Q: Which surface of the target, Ragulator complex protein LAMTOR4, does this nanobody cover?

Target: MTAAALTAGLERIPDQLGYLVISEDGVLASAGELENDEHTAGVIMQMVRTACRFRLSGSSDAPFKRMSVILEDFVYAVTVSGHKVFVVKRHNNQHDPISV

Starting nanobody: EVQLVESGGGLVQPGGSLRLSCAASGRTSSINWMAWYRQAPGKGRELVAGILTSGVKIYADSVKGRFTISRDNAKNTLYLQMNSLRPEDTAVYYCAAAQLLPGVPLSSRSGPDLYWGQGTLVTVSS

A model of the two together, with the target as the first chain:
Amino acid sequence: MTAAALTAGLERIPDQLGYLVISEDGVLASAGELENDEHTAGVIMQMVRTACRFRLSGSSDAPFKRMSVILEDFVYAVTVSGHKVFVVKRHNNQHDPISV
Amino acid sequence: EVQLVESGGGLVQPGGSLRLSCAASGRTSSINWMAWYRQAPGKGRELVAGILTSGVKIYADSVKGRFTISRDNAKNTLYLQMNSLRPEDTAVYYCAAAQLLPGVPLSSRSGPDLYWGQGTLVTVSS
């Protein structure tokens, strides 16, 4: 599967500021404000691994997990699917009181 | 060595609210991650919400917009405000804490060791 195939859906997301596609082997793709941002990828993966570590309790099923990482000015929408983590950066200009 | 003590669980009707608290004590100066996990009967433990000392928050999609995580850094106390509760939120809720270290290789399966509380039961039933 090519990098273009992995990113086609991500690039269509409206109002996205950038994205990361991360695997256990490293960053497979990046764009926008997240282009080549290995530090952010590492931090997000550490948070995701901590968050997801208990879903292996005797089951090999790995359902989709969707979560939001919320900062003052922006939000990372994180999707865990298969062996990959998809991160989309968006503005936090909605009803997020922690942005102040 | 960190000790975590949860409180605030109980029985509540659907649509109701509860506020959970978790007091942390011991060697807490290196703790930069605190979180709530929950475990329903017969299920694995899953993340509900987490927070870094920097104020960065993470929510599972199933609770975003209904639950709010917060932390009082001066008191080392973690909170979870749970609104619009549903029967599927019924679970034992556990407080967890860790030191997250940036730069850990992406391929590593190891995460930091988590400190755990004893859990507090939340039952949402009419």

A: It covers a helix, a neighboring strand and nearby loops. All structures and binding effects here are computed predictions, not laboratory measurements. Numbering is sequential along each chain, not an antibody scheme.

Q: The first candidate is G55W/S107Q/P112N. In CDR2, G55 grazes target I70; in CDR3, the S107 and P112 backbones hydrogen-bond to target E24 and R53. Is binding unchanged?

A: No, predicted binding falls sharply, so the start stays. No reliable pose emerges to show which replacement is responsible.

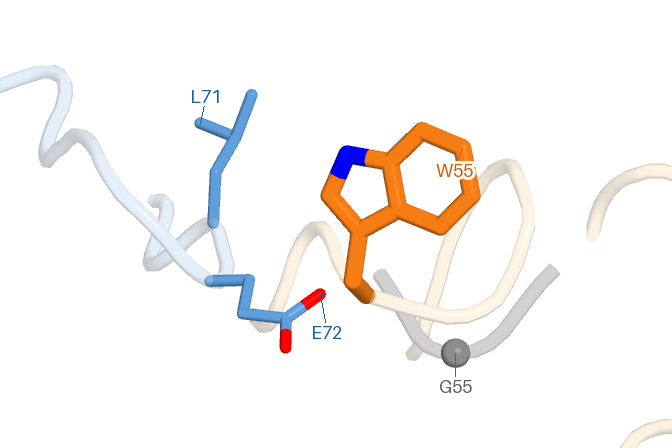
G55W beside target L71 and E72, with the old side chain gray, the new one orange and target residues blue. Only one of the repeated predictions is pictured each time, with dashes for its possible hydrogen bonds; some don't hold up in repeat predictions, and the text doesn't count them.

Q: S110 in CDR3 only brushes target R49. True or false: S110G binds less tightly than the start.

A: False; predicted binding is roughly equal, and the start stays. Glycine also brushes R49, suggesting that the serine adds little in this design.

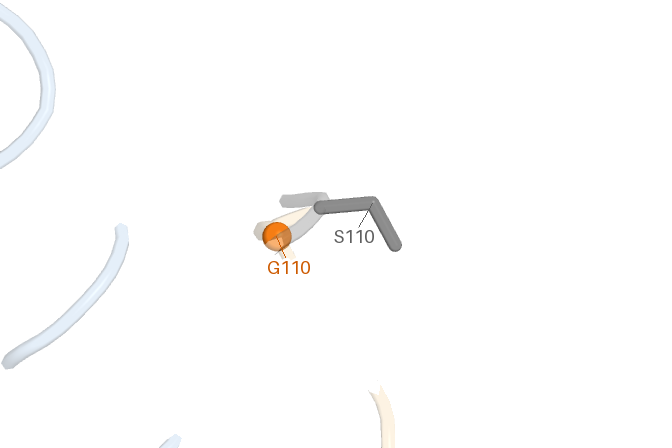
S110G, with no target residue close enough to draw.

Q: Is I58F/Y59T/L100M likely to gain or lose affinity? I58 rests on target M47, M67 and V69. Y59 pairs backbones with target S68 and contacts I70, while L100 skims target Q46, M47 and T50.

A: Likely to lose a great deal, so it is dropped. With no dependable pose, crowding by the phenylalanine ring is only a guess.

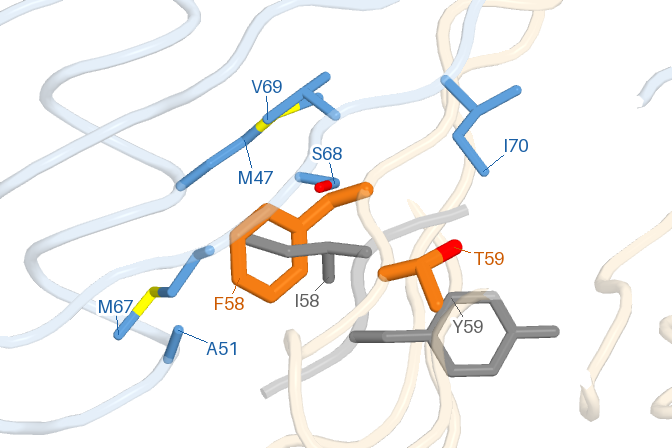
I58F/Y59T with target M47, A51 and M67 through I70.

Q: G111 in CDR3 has no steady target contact. Could G111I cost the binder some grip?

A: No, the predicted grip tightens, making this the best design so far. Isoleucine lies against target R49 and R53, probably exploiting the nonpolar stems beneath their charged tips.

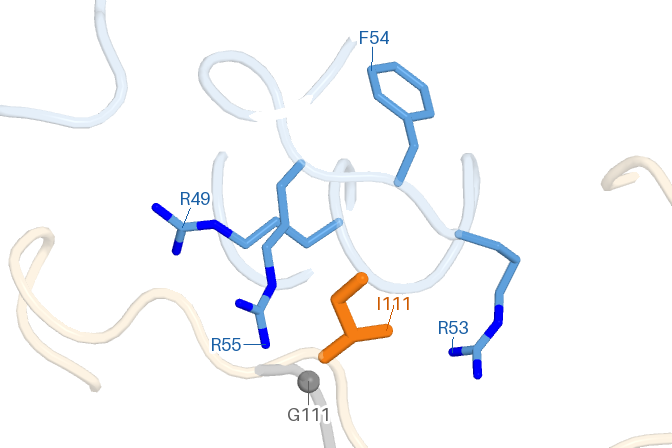
G111I with target R49, R53, F54 and R55.

Q: With I111 kept, L100 contacts target Q46 and G103 has no steady partner. L106 nestles among target I22, G26, V27, A41, G42 and M45. Does L100V/G103L/L106I leave binding unchanged?

A: Yes, predicted binding is about the same, and it is not kept. L103 reaches target G42 and V43, but V100 loses contact and I106 touches fewer residues, so gains may offset losses.

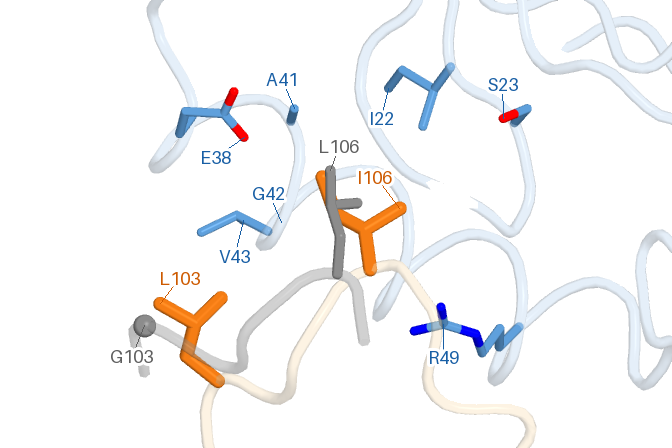
G103L/L106I with target I22, A41, G42, V43 and R49.

Q: I58 sits on target M47, M67 and V69, while P102 makes no lasting contact. True or false: I58M/P102L binds less tightly than the best design so far.

A: False; it is predicted to bind more tightly, and both replacements carry forward. M58 keeps the same partners and L102 reaches target V43. Flexible methionine may fit better between helix and strand, and leucine adds nonpolar contact, but neither is tested alone.

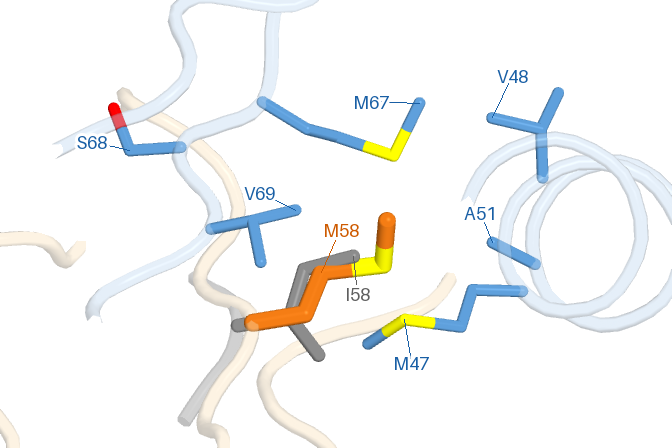
I58M with target M47, V48, A51, M67 and V69.

Q: How is affinity likely to fare with V56W/L106Q/P112D? V56 touches target L71, L106 covers target I22, G26, G42 and M45, and the P112 backbone bonds to target R53.

A: It is predicted to hold, and nothing is adopted. W56 spreads over target V43, M47, V69, L71 and Y76, D112 keeps the backbone bond, and Q106 retains only target G26. The large ring may compensate for putting polar glutamine in a nonpolar patch.

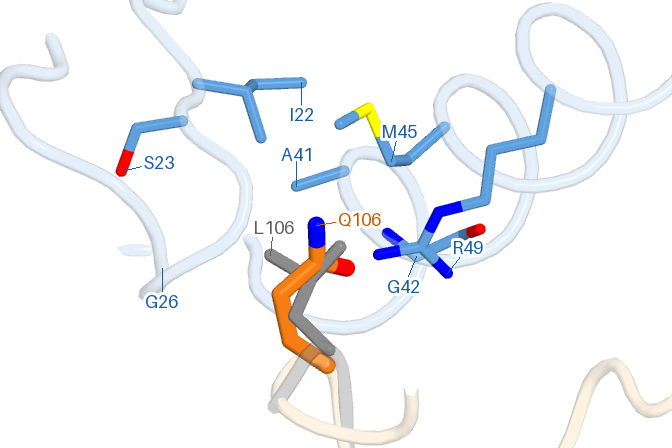
L106Q with target I22, G26, G42 and M45.

Q: Could M58I/S110G/L114F weaken the grip? M58 contacts target M47, M67 and V69, S110 now hydrogen-bonds to target Q46 and R49, and L114 leans on target T50.

A: Yes, the modelled grip loosens, so it is set aside. F114 adds target R53, but I58 loses target M47 and G110 lacks the hydrogen bonds. Binder R109 also loses its salt bridge to target D25. Any of these losses could matter.

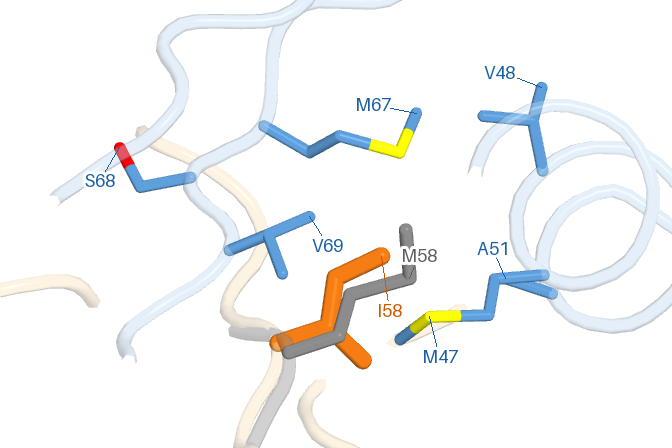
M58I with target M47, M67 and V69.

Q: W33 in CDR1 lies on target M47 and T50, K57 pairs backbones with target I70, and M58 has its three nonpolar partners. Does W33L/K57Y/M58I leave binding as it is?

A: No, predicted binding goes down, and it is dropped. Y57 keeps the backbone bond, but L33 loses target M47 and I58 loses target V69. Thinner nonpolar packing is a plausible cause.

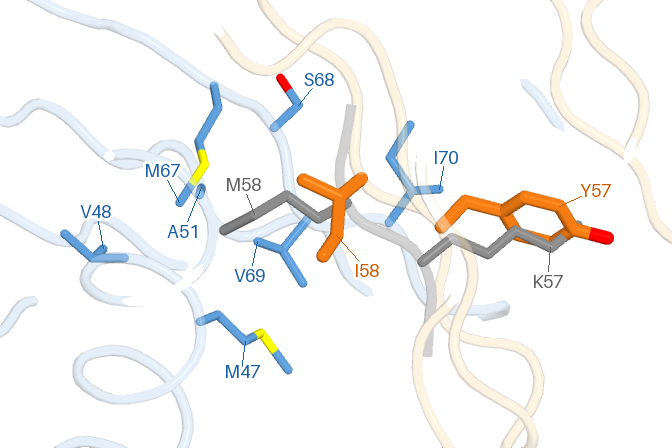
K57Y/M58I with target M47 and M67 through I70.

Q: S107 now only grazes target E24 and D25. True or false: S107G weakens binding.

A: False; computed binding is roughly equal, and serine stays. Glycine still grazes E24, so this side chain probably contributes little.

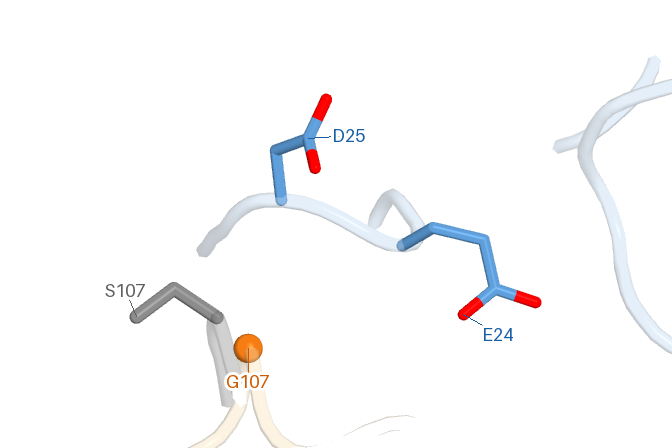
S107G with target E24 and D25.

Q: Assess W33S/L102Y/R109W for a gain or loss of affinity. W33 contacts target M47 and T50, L102 meets target V43, and R109 touches target E24 while forming a salt bridge with D25.

A: A large loss is predicted, so it is discarded. There is no trustworthy pose to explain it, though removing both an aromatic surface and a charge pair could be costly.

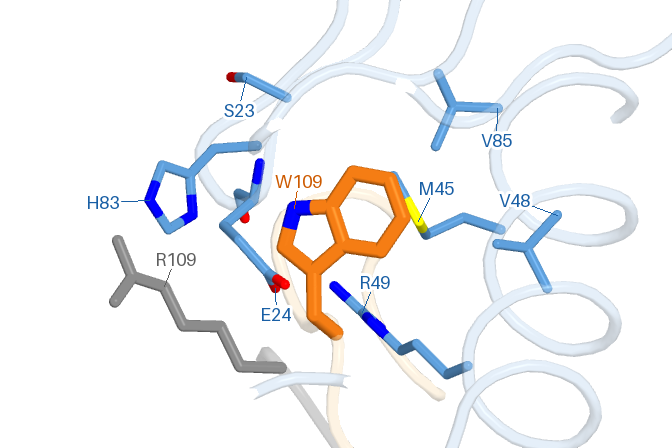
R109W laid onto the earlier design's pose, with target E24, M45, V48 and R49.

Q: V56 rests against target L71. Could V56I loosen the hold?

A: No, the predicted hold stays about as before, and valine remains. Isoleucine's extra carbon finds no partner beyond L71.

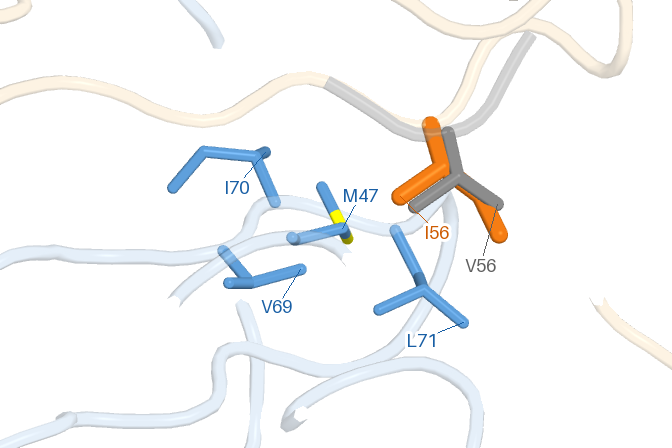
V56I with target M47, V69, I70 and L71.

Q: Is binding unchanged by W33L/L52I/S110K? W33 covers target M47 and T50, L52 skims target V43 and M47, and S110 bonds to target Q46 and R49.

A: No, predicted binding drops, and it is not kept. L33 retains only T50, I52 has no steady contact, and K110 loses the hydrogen bonds. A poorer hold on the helix probably explains it.

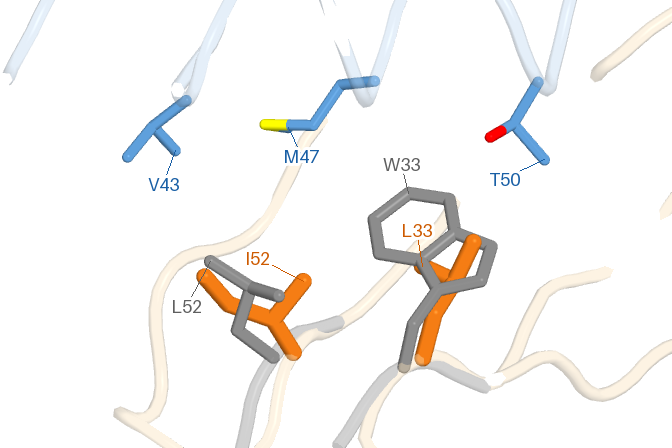
W33L/L52I with target V43, M47 and T50.

Q: L106 contacts target I22, G26, G42 and M45, S107 brushes target E24 and D25, and L114 touches target T50. True or false: L106V/S107G/L114I binds less tightly.

A: False; predicted binding is about level, so the best design so far stands. V106 trades target G42 for A41, G107 remains peripheral, and I114 adds target R53. Both branched side chains seem tolerated.

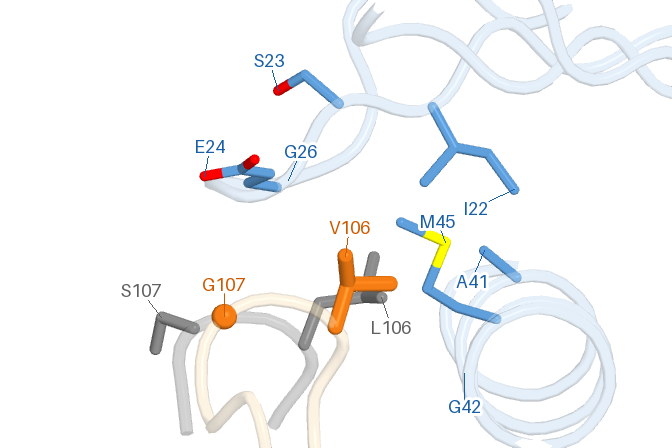
L106V/S107G with target I22, E24, G26, A41 and M45.

Q: Is V104A/L106V/L114I likely to gain or lose affinity? V104 lightly touches target Q46, while L106 and L114 start from those same contacts.

A: It is predicted to gain, becoming the best design so far. A104 grazes target G42, V106 and I114 repeat their contacts from the previous candidate, and binder L100 and L101 engage target M47 and Q46. The comparison suggests that alanine lets the loop settle, although retaining S107 may also matter.

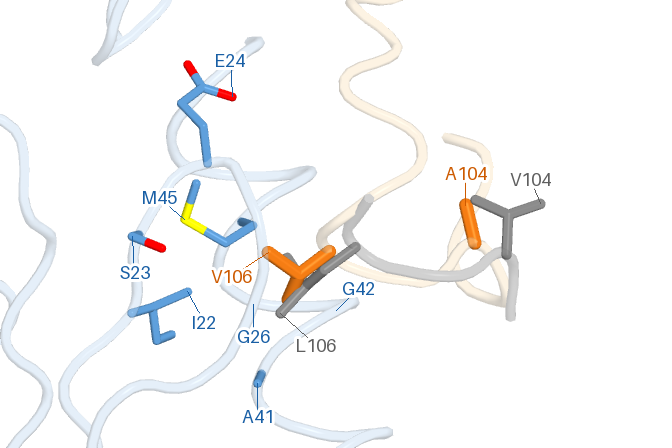
V104A/L106V with target I22, G26, A41, G42 and M45.

Q: Could M58I/V106I/I114F cost some grip? M58 meets target M47, M67 and V69; V106 meets target I22, G26, A41 and M45; and I114 meets target T50 and R53.

A: Yes, the predicted grip loosens, and it is dropped. I58 keeps its partners and I106 adds target E24 and G42, but F114 loses target R53. Binder R109 also approaches target R49, where like charges may repel. No single cause is isolated.

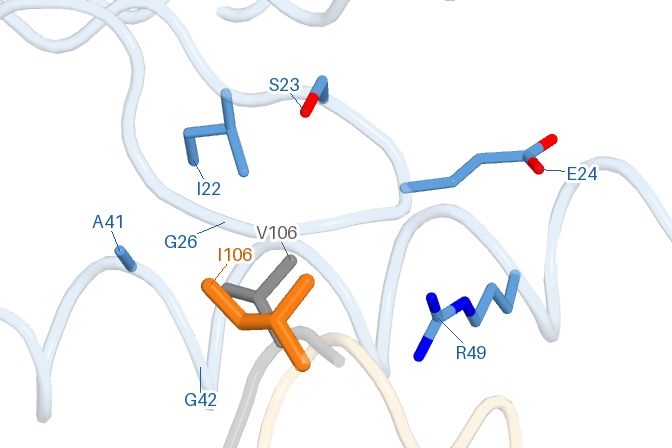
V106I with target I22, E24, G26, A41 and G42.

Q: Which design is best overall?

A: The one carrying I58M/P102L/V104A/L106V/G111I/L114I, predicted to bind far better than the start.

Its sequence: EVQLVESGGGLVQPGGSLRLSCAASGRTSSINWMAWYRQAPGKGRELVAGILTSGVKMYADSVKGRFTISRDNAKNTLYLQMNSLRPEDTAVYYCAAAQLLLGAPVSSRSIPDIYWGQGTLVTVSS

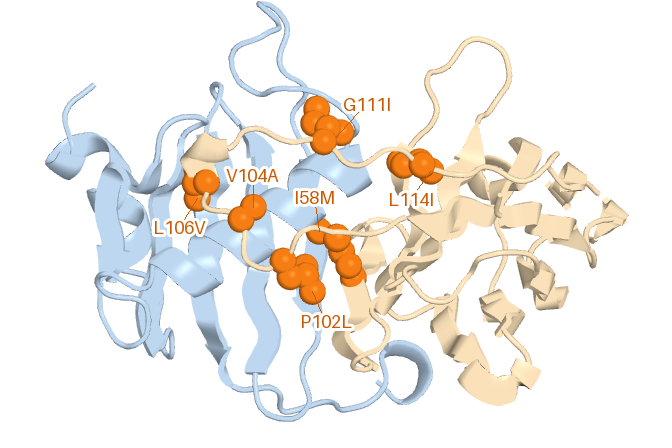
The final complex, target pale blue and binder pale orange, with side chains that differ from the start as orange spheres.

Q: What does this target want from a binder?

A: The predictions favor backbone pairing from binder 57, 59 and 61 to target I70, S68 and R66, with nonpolar cover over the helix. The clearest preference is isoleucine at 111, against target R49. Combined replacements support methionine at 58, leucine at 102, alanine at 104 and aliphatic side chains at 106 and 114.

They also favor keeping W33 on target T50, R109 paired with target D25, and S110 bonded to target Q46. Avoid shrinking W33 or returning M58 to isoleucine: every candidate doing either is predicted to bind worse, though always with other replacements alongside.